# Refining a Minibinder Against a RelE/ParE-Family Toxin

The surface to be covered is a groove of mixed character: a strand edge rich in aromatic side chains, a long helix with a greasy stripe flanked by charges, and a second helix bearing acidic and polar groups. It belongs to a type II toxin-antitoxin system RelE/ParE family toxin from Gammaproteobacteria.

Target sequence: MRIFKTSHFSKWANKEGLSDETLLLAVSEIESGLVDADLGGNVYKKRVATNNRGKSGGSRTLLAYKAGNKAFFVYGFAKNARSNVTQIELKALKALAKELLIYSNKELVNAITYGEIVEVLQND

Starting binder sequence: DERIMLANTLAAVIGHLKRKLKEGIDVEETKAKIEAFKEIAKEAVEEWGYDPEEFKIYKEAVA

Here is the predicted structure of the unmutated complex.
């Protein structure tokens, strides 16, 4: 499984205290079908704890794309700020998923080189 | 604040597609994708009511 963050998601995640370990666990749970919502178009909603005590009071809602051997983290928000995405936001997320999930290995390298995505490193 | 994250991701994908177009790869399909993403980006910015200055910066990225 190859896991990526968009650069802007990466900046947001650091600000919010979301570790790469939390993201790896979230992908593992999505692979097992443990999601908060399947929004269609390979877009999944997943609630995660922030990195302070794992309490739901500090939770964040993530929008992840997953198909085959790739997953992308692209969007998220605090639970207390919003409960869901709008219709237009979902349209955008589905279009992004469709494009990002078909990136070839060459396209992935290109996007990393231009600083548009970063890969979440795994020790397996 | 999070909405800017999504807008910038749309801009990044448009930039990727523009590079692909410049290399001559799948020209007509790539042109169509660029236009589709620009339309989505415009609709999203209109819904969010972004500051005209932020819209200008975003518009530059998607031009």
């Amino acid at each position: 499984m190859r896991i990526f963050k968009t650069s802007h998601f990466s900046k947001w995640a650091n600000k919010e205290g979301l570790s790469d370990e939390t993201l790896l666990l979230a992908v593992s749970e999505i692979e097992s079908g443990l999601v908060d919502a399947d929004l269609g178009g390979n877009v999944y909603k997943k609630r995660v704890a922030t990195n302070n005590r794992g309490k739901s009071g500090g939770s964040r809602t993530l929008l992840a794309y997953k198909a085959g051997n790739k997953a992308f983290f692209v969007y998220g928000f605090a639970k207390n700020a919003r409960s869901n995405v709008t219709q237009i936001e979902l349209k955008a997320l589905k279009a992004l998923a469709k494009e990002l999930l078909i990136y070839s290995n060459k396209e992935l390298v290109n996007a990393i080189t231009y600083g548009e995505i970063v890969e979440v490193l795994q020790n397996d | 604040d999070e909405r800017i994250m999504l807008a910038n991701t749309l801009a990044a994908v448009i930039g990727h597609l523009k590079r692909k177009l410049k290399e001559g790869i799948d020209v007509e399909e790539t042109k169509a994708k660029i236009e589709a993403f620009k339309e989505i980006a415009k609709e999203a910015v209109e819904e969010w009511g972004y500051d005209p200055e932020e819209f200008k910066i975003y518009k530059e990225a998607v031009a």

The binder is a 63-residue minibinder. Its helix 1 runs along the groove, with Met5 against the target's His8, Phe9, Trp12 and Tyr75, and Arg19 near the target's Asn110, Tyr114 and Glu116. Its helix 2 lies over the target's long helix, where Phe37 meets Ala95, Leu96 and Glu99. Each mutant below is compared with the incumbent, the best design so far. Structures and binding effects alike are computed, read from a prediction model's view of the interface, not measured.

## V13F, R19T and E43W

The binder bearing V13F, R19T and E43W is predicted to engage the target far less tightly than the incumbent does, so the incumbent stays. On helix 1, Val13 rests on the target's Leu96 and Leu100; Phe13 shifts to Leu100, Tyr103 and Ile117. Arg19 bonds to Asn110 and pairs with Glu116, whereas Thr19 keeps only Tyr114. On helix 2, Glu43 gives up its salt bridge with Lys91, and Trp43 lies over Ile88, Lys91 and Ala92. Uncharged side chains at 19 and 43 cannot replace those ion pairs, a plausible part of the loss, though the three mutations are not separated.

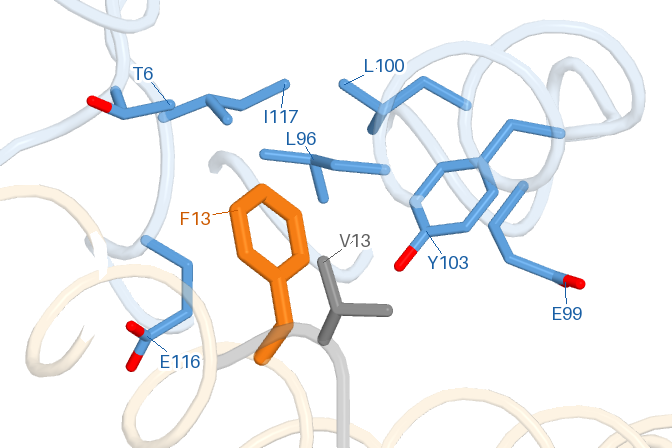
V13F with the target's Leu96, Leu100, Tyr103 and Ile117; the old side chain is gray, the new one orange and the target's residues blue. The close-ups each come from a single predicted structure, whose polar contacts are dashed; the text goes by what most predictions agree on, which may be fewer bonds.

## A7I, T9N, A44G and F55L

The A7I, T9N, A44G and F55L mutant's engagement with the target likely intensifies, and it becomes the new incumbent. Thr9, on helix 1, only rests on the target's Leu96. Asn9 keeps that contact and adds hydrogen bonds to Thr6 and to the backbone of Val74. The amide's polarity probably suits this spot beside the strand. Residues 7 (helix 1) and 55 (a loop) have no lasting contact before or after, and residue 44 (helix 2) only grazes Ile88 either way. Nearby, Glu47 lets go of the target's Thr86 while Trp48 gains Ile88, so T9N cannot claim all the credit.

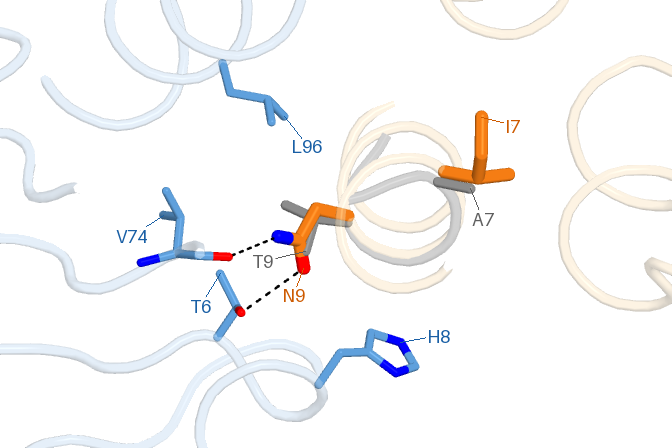
T9N and A7I with the target's Thr6, Val74 and Leu96.

## R3Y, N9Q and F37L

The R3Y, N9Q and F37L mutant, set against the incumbent, is predicted to be a weaker binder of the target; the incumbent stays. On helix 1, Arg3 forms a salt bridge with the target's Glu89, while Tyr3 merely lies against it. Gln9 holds on to Thr6 and Leu96 but loses the bond to Val74's backbone. On helix 2, Leu37 touches only Ala95, where Phe37 also covers Leu96 and Glu99. The smaller, non-aromatic leucine likely covers less surface, but any of the three mutations could contribute.

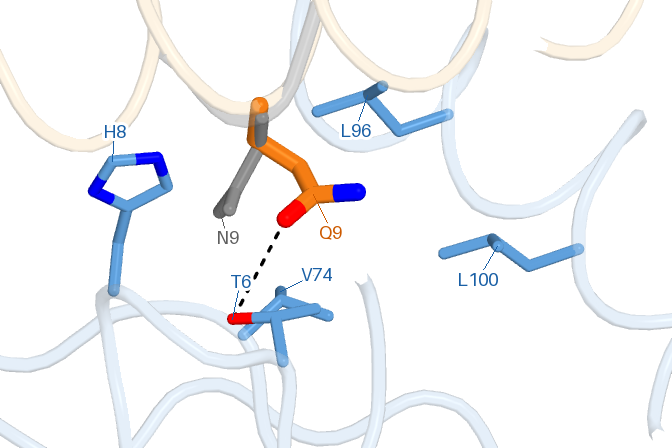
N9Q with the target's Thr6, Val74 and Leu96.

## R3I, L6K and G44K

With R3I, L6K and G44K in place, the target is predicted to be engaged far worse than by the incumbent, which stays. In the incumbent, helix 1 places Arg3 in a salt bridge with the target's Glu89 and Leu6 against Tyr75, Glu89 and Leu93, while Gly44 on helix 2 skims Ile88. The mutant's predicted placement is too uncertain for its new contacts to be read. One inference is that a charged lysine fits poorly where Leu6 meets greasy side chains; the separate effects remain unknown.

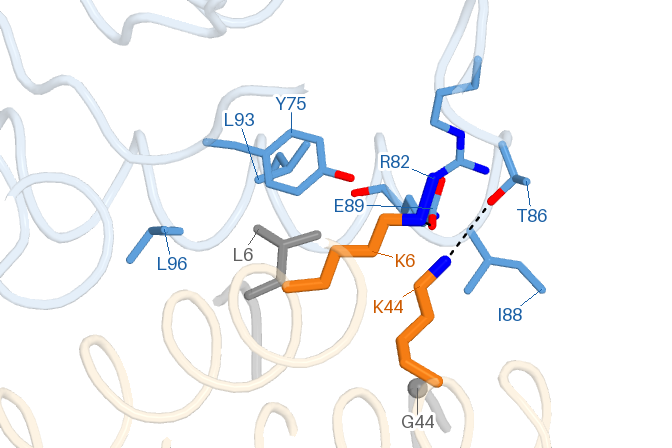
L6K and G44K with the target's Tyr75, Ile88, Glu89 and Leu93.

## R3L, N9Y and E43D

The R3L, N9Y and E43D mutant's affinity for the target is estimated to be far lower than that of the incumbent, which stays. On helix 1, Leu3 touches the target's Glu89 without the salt bridge Arg3 makes. Tyr9 trades Asn9's hydrogen bonds for contact with Thr6, Leu96 and Leu100. On helix 2, Asp43 only grazes Ile88 and Lys91, and the ion pair to Lys91 is gone, perhaps because aspartate is shorter than glutamate. Binder Asn8 gains a bond to the target's His8, but Arg19 loses its bond to Asn110.

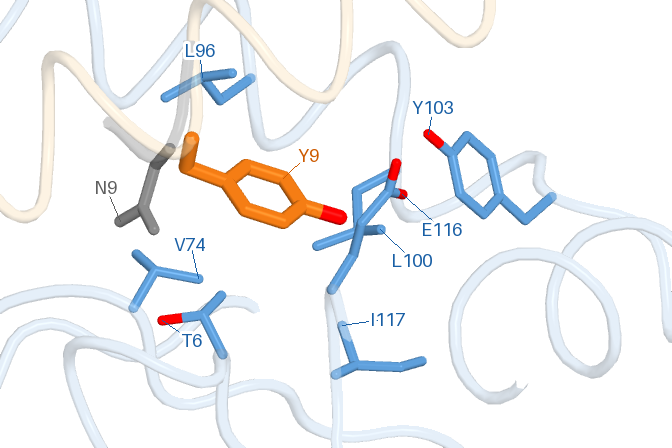
N9Y with the target's Thr6, Val74, Leu96 and Leu100.

## L6F, F37Y and E47P

L6F, F37Y and E47P render the binder far less potent, by prediction, at binding the target, and the incumbent stays. In the incumbent, Leu6 on helix 1 sits against the target's Tyr75, Glu89 and Leu93; on helix 2, Phe37 covers Ala95, Leu96 and Glu99, and Glu47 rests on Ile88. No trustworthy arrangement is predicted for the mutant, so its contacts cannot be compared. Proline is a poor fit within a helix, which may account for some of the damage, though the other two mutations are not cleared.

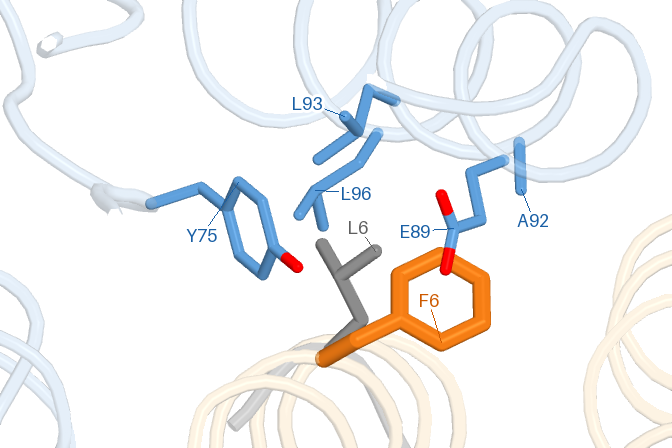
L6F with the target's Tyr75, Glu89, Ala92 and Leu93.

## R3H, G15M and A32R

The binder bearing R3H, G15M and A32R is predicted to engage the target more tightly than the incumbent does, and it takes over as incumbent. On helix 1, His3 replaces Arg3's salt bridge to the target's Glu89 with a hydrogen bond and direct contact, and the crowding of Arg3 against the target's like-charged Arg82 disappears. Met15 just brushes Glu116, where Gly15 reaches nothing. Arg32, on helix 2, has no lasting contact, like Ala32 before it. His3 plausibly fits because it keeps a polar link to Glu89, but the contacts do not show which mutation brings the gain.

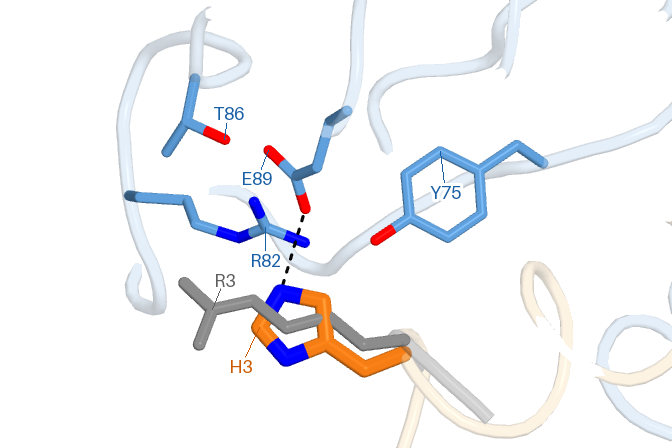
R3H with the target's Arg82 and Glu89.

## L17V, K33R and E47M

The L17V, K33R and E47M mutant's engagement with the target likely fades, and the incumbent stays. On helix 1, Val17 settles against the target's Glu99, which Leu17 scarcely meets. On helix 2, Arg33 preserves Lys33's salt bridge with Glu99 but not its closer packing, and Met47 covers Ile88 as Glu47 does. Elsewhere, binder His16 loses its hydrogen bond to Glu107. That lost bond may matter, but these modest changes do not clearly explain the result.

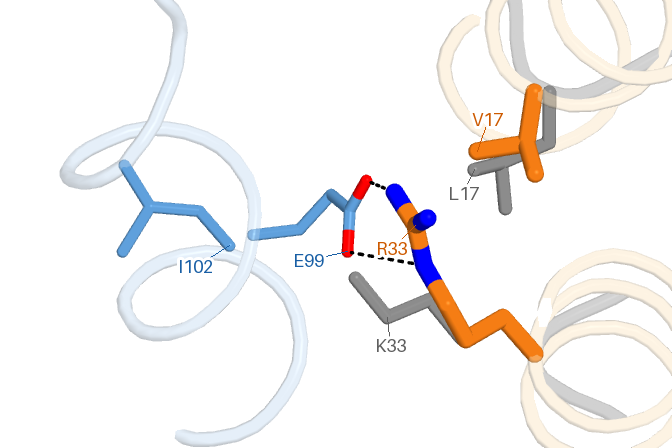
K33R and L17V with the target's Glu99 and Ile102.

## E2Q, M5A and E47W

The E2Q, M5A and E47W mutant, set against the incumbent, is predicted to be a weaker binder of the target, so the incumbent stays. At the start of helix 1, Gln2 keeps the target's Tyr75 but leaves Trp12 and Phe77. Met5 fills a pocket formed by His8, Phe9, Trp12 and Tyr75, of which Ala5 only grazes His8. On helix 2, Trp47 rests on Ile88, as Glu47 does. Alanine is probably too small for the aromatic pocket, though E2Q and E47W may add to the loss.

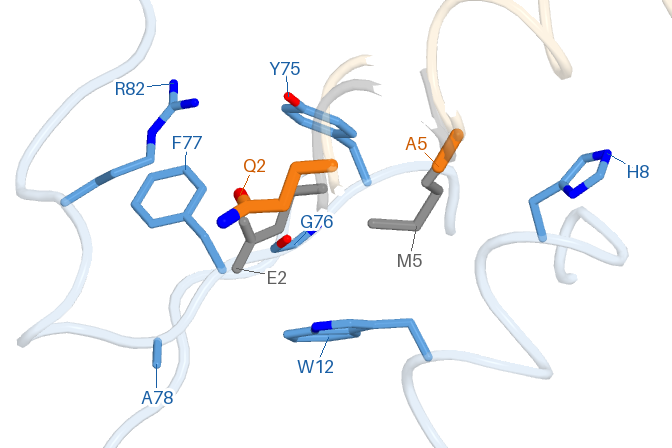
E2Q and M5A with the target's His8, Trp12, Tyr75 and Phe77.

## D1S, E47A and I57E

With D1S, E47A and I57E in place, the target is predicted to be engaged better than by the incumbent, and this mutant becomes the new incumbent. Residue 1, in the leading loop, has no lasting contact as Asp or Ser. On helix 2, Ala47 retreats to a light touch on the target's Ile88. On helix 3, Ile57 hardly meets His8, while Glu57 forms a hydrogen bond with it. That polar contact is the visible gain, but the contacts alone do not prove it responsible.

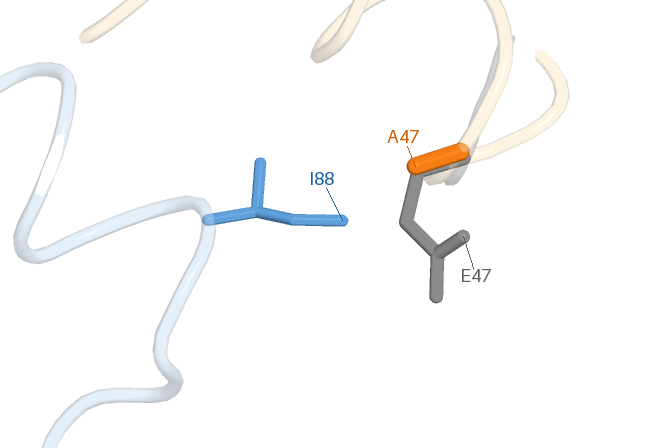
E47A with the target's Ile88.

## E2R, R19V and I40M

The E2R, R19V and I40M mutant's affinity for the target is estimated to be lower than that of the incumbent, which stays. Arg2, on helix 1, gains plenty: a salt bridge with the target's Glu89 and hydrogen bonds to the backbone of Arg82 and Asn84, besides contact with Tyr75 and Phe77. At the helix's other end, Val19 loses Asn110 and Glu116 and only skims Tyr114. On helix 2, Met40 moves from Ala92 to Lys91 and Ala95. Uncharged valine cannot pair with Glu116, which may outweigh the gains at residue 2.

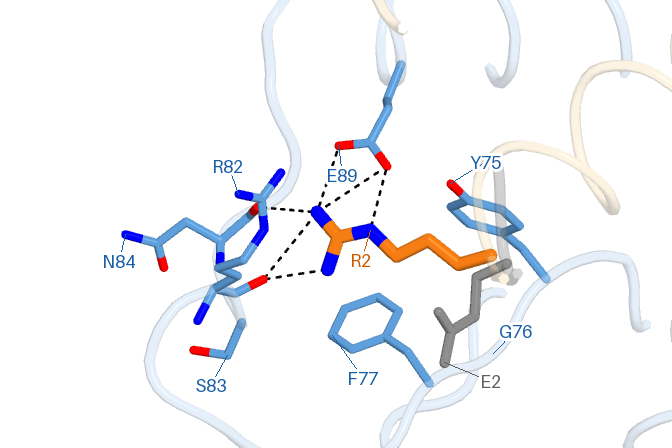
E2R with the target's Tyr75, Phe77, Arg82, Asn84 and Glu89.

## E2R, M15F, R19L and E43D

E2R, M15F, R19L and E43D render the binder less potent, by prediction, at binding the target; the incumbent stays. On helix 1, Arg2 again pairs with the target's Glu89 and bonds to Asn84's backbone. Phe15 grazes Glu116 no more firmly than Met15. Leu19 keeps Tyr114 but drops the polar links to Asn110 and Glu116. On helix 2, Asp43 loses both Ile88 and the salt bridge with Lys91. Losing two ion pairs plausibly costs more than Arg2 returns, although the mutations are not isolated.

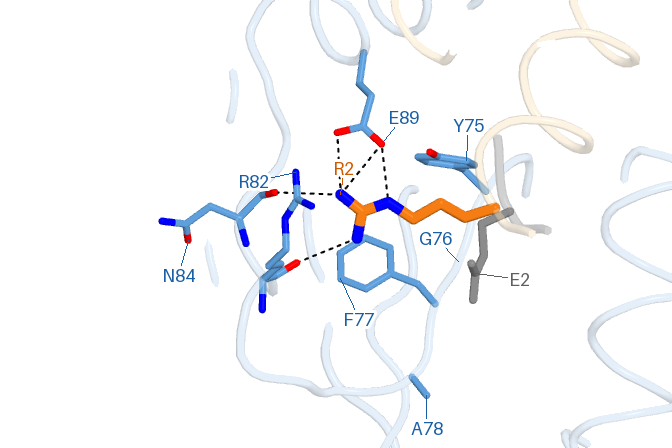
E2R with the target's Tyr75, Phe77, Asn84 and Glu89.

## M5L, N9L and M15A

The binder bearing M5L, N9L and M15A is predicted to engage the target about as tightly as the incumbent does, so the incumbent stays. All three residues are on helix 1. Leu5 keeps the target's His8, Trp12 and Tyr75, losing only Phe9. Leu9 gives up Asn9's hydrogen bonds but spreads over Thr6, Val74, Leu96 and Leu100. Ala15 touches Glu116 as faintly as Met15. Greasy contact may compensate here for the lost polar bonds.

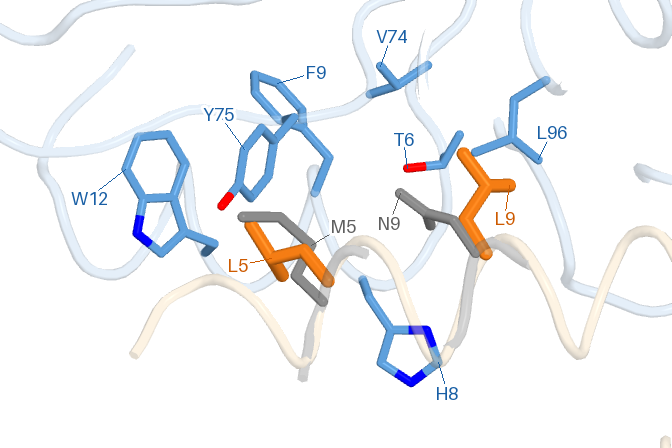
M5L and N9L with the target's Thr6, His8, Trp12, Val74 and Leu96.

## E2T, M5I and A12E

The E2T, M5I and A12E mutant's engagement with the target likely remains about steady, and the incumbent stays. On helix 1, Thr2 exchanges Glu2's contact with the target's Phe77 for Trp12, and bonds to Tyr75 and to Gly76's backbone. Ile5 keeps His8, Trp12 and Tyr75 without Phe9. Glu12 stays against Glu116, as Ala12 does, and adds a bond to His8. These gains bring no clear predicted benefit, perhaps because placing Glu12 beside the acidic Glu116 has a cost.

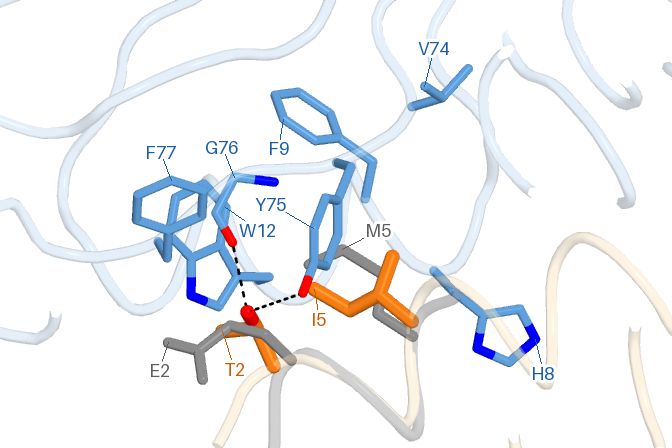
M5I and E2T with the target's His8, Trp12, Tyr75 and Gly76.

## H3R, R32A, E54K and E57N

The H3R, R32A, E54K and E57N mutant, set against the incumbent, is predicted to be a roughly equivalent binder of the target; the incumbent stays. On helix 1, Arg3 recovers the salt bridge with the target's Glu89 but again crowds Arg82. Residues 32 (helix 2) and 54 (a loop) lack lasting contacts before and after. On helix 3, Asn57 loses Glu57's bond to His8 and only brushes it. Both His3 and Arg3 offer Glu89 a polar partner, which may be why the swap is tolerated.

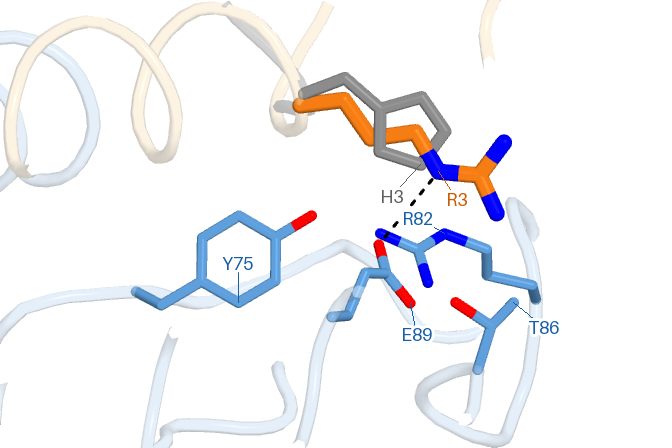
H3R with the target's Arg82 and Glu89.

## N8G, V13A and I40F

With N8G, V13A and I40F in place, the target is predicted to be engaged far worse than by the incumbent, which stays. On helix 1, Gly8 hardly meets the target's His8, which Asn8 covers, and Ala13 leaves Glu99 and only grazes Leu96. On helix 2, Phe40 expands from Ala92 to Lys91 and Ala95 as well. The added aromatic contact does not rescue the mutant. Smaller side chains at 8 and 13 likely leave surface uncovered, though their shares cannot be told apart.

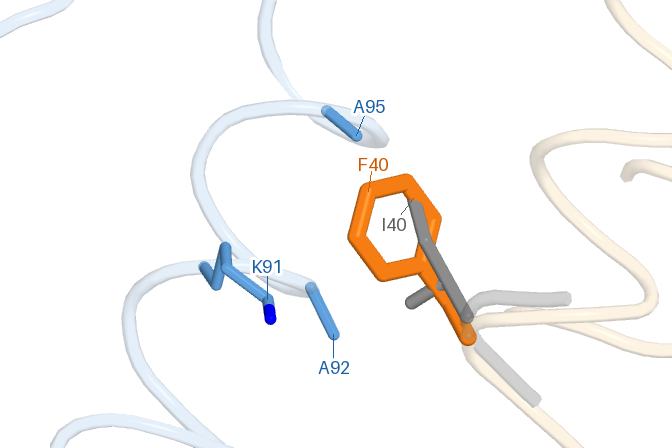
I40F with the target's Lys91, Ala92 and Ala95.

## S1D, N9S, H16K and V27E

The S1D, N9S, H16K and V27E mutant's affinity for the target is estimated to be lower than that of the incumbent, which stays. Residues 1 (the leading loop) and 27 (helix 2) have no lasting contacts either way. On helix 1, Ser9 retains the target's Leu96 but loses Thr6 and Val74's backbone. Lys16 stays near Tyr103 and Glu107, replacing His16's hydrogen bond with salt bridges to Glu99 and Glu107. Serine's shorter side chain may simply fall short at 9; evidently the new charge pairs do not make up the deficit.

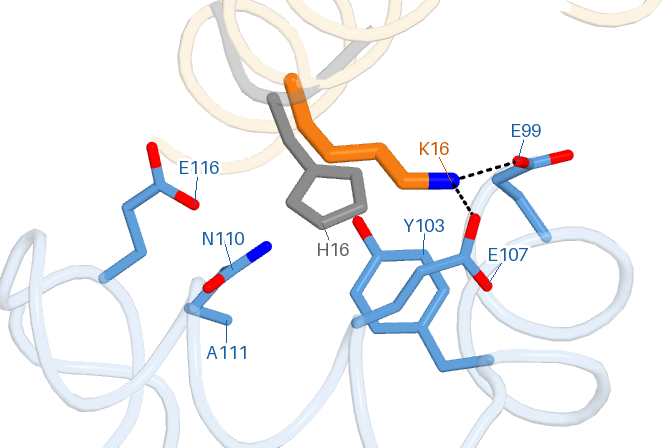
H16K with the target's Glu99, Tyr103 and Glu107.

## E23A, E39K, G44A and E57K

E23A, E39K, G44A and E57K render the binder neither clearly more nor clearly less potent, by prediction, at binding the target; the incumbent stays. Residues 23 (helix 1) and 39 (helix 2) sit away from lasting contact throughout. On helix 2, Ala44 skims the target's Ile88 just as Gly44 does. On helix 3, Lys57 loses Glu57's bond to His8. That bond is probably not a large contributor, unless another mutation hides its loss.

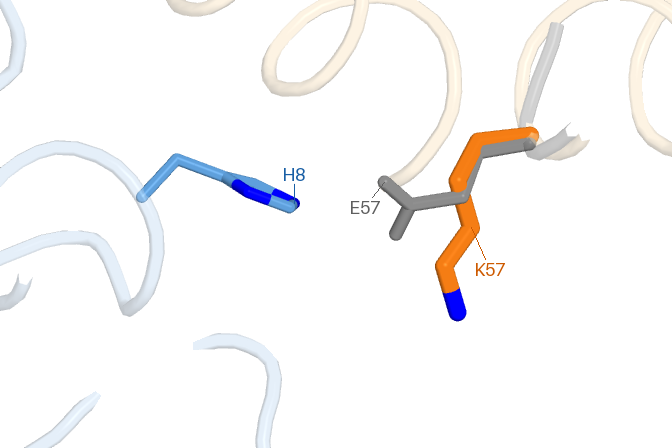
E57K with the target's His8.

## N9M, K20Y and E43R

The binder bearing N9M, K20Y and E43R is predicted to engage the target less tightly than the incumbent does, so the incumbent stays. On helix 1, Met9 replaces hydrogen bonds with contact to the target's Thr6, Leu96 and Leu100, while Tyr20 only grazes Glu107, Lys20's salt-bridge partner. On helix 2, Arg43 loses Ile88 and Lys91 altogether. A positive side chain facing the positive Lys91 is a likely liability, but the three mutations are not separated.

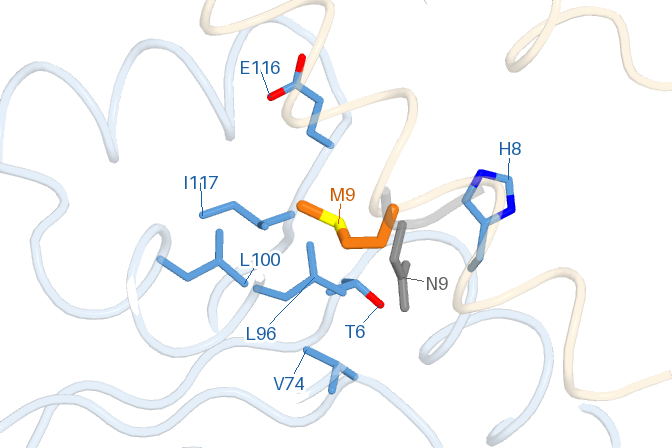
N9M with the target's Thr6, Val74, Leu96 and Leu100.

## The final design

The overall best is the mutant that brought in D1S, E47A and I57E, on top of the two earlier sets carried forward. It is predicted to bind far better than the starting design.

Final binder sequence: SEHIMLINNLAAVIMHLKRKLKEGIDVEETKRKIEAFKEIAKEGVEAWGYDPEELKEYKEAVA

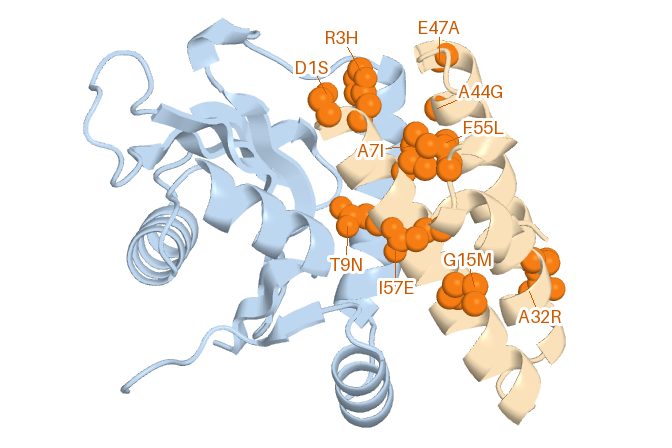
The whole final complex, with the target pale blue, the binder pale orange and the side chains that differ from the start as orange spheres.

## What this target wants from a binder

The predictions favor a helix 1 that is greasy in the middle of its contacts and polar at its edges. Binder residue 5 wants a sizeable greasy side chain for the target's His8, Trp12 and Tyr75: Met, Leu and Ile all serve, while Ala appears in a losing set. Leu6 and Val13 are best kept, since every set replacing either is predicted to lose badly. Residue 9 accepts Asn, or Leu in one neutral set; Gln, Tyr, Ser and Met appear only in losing ones.

Charge matters around this core. Residue 3 favors His or Arg, which give the target's Glu89 a polar partner; Tyr, Ile and Leu accompany losses. Arg19, facing Asn110 and Glu116, and Glu43, facing Lys91, are worth preserving: no set that changes either one holds level. On helix 2, Phe37 and Ile40 likewise have no successful replacement, even when a larger side chain at 40 gains contacts.

Freedom lies at the margins. Residue 57 tolerates Glu, Asn or Lys, and residues that never reach the target, such as 32 and 54, can change with little predicted effect. What to avoid is uncharged side chains at 19, a shortened or reversed charge at 43, alanine at 5 and proline within helix 2. Because mutations always arrive in groups, these are leanings rather than proofs, and a new contact alone does not guarantee a better predicted binder.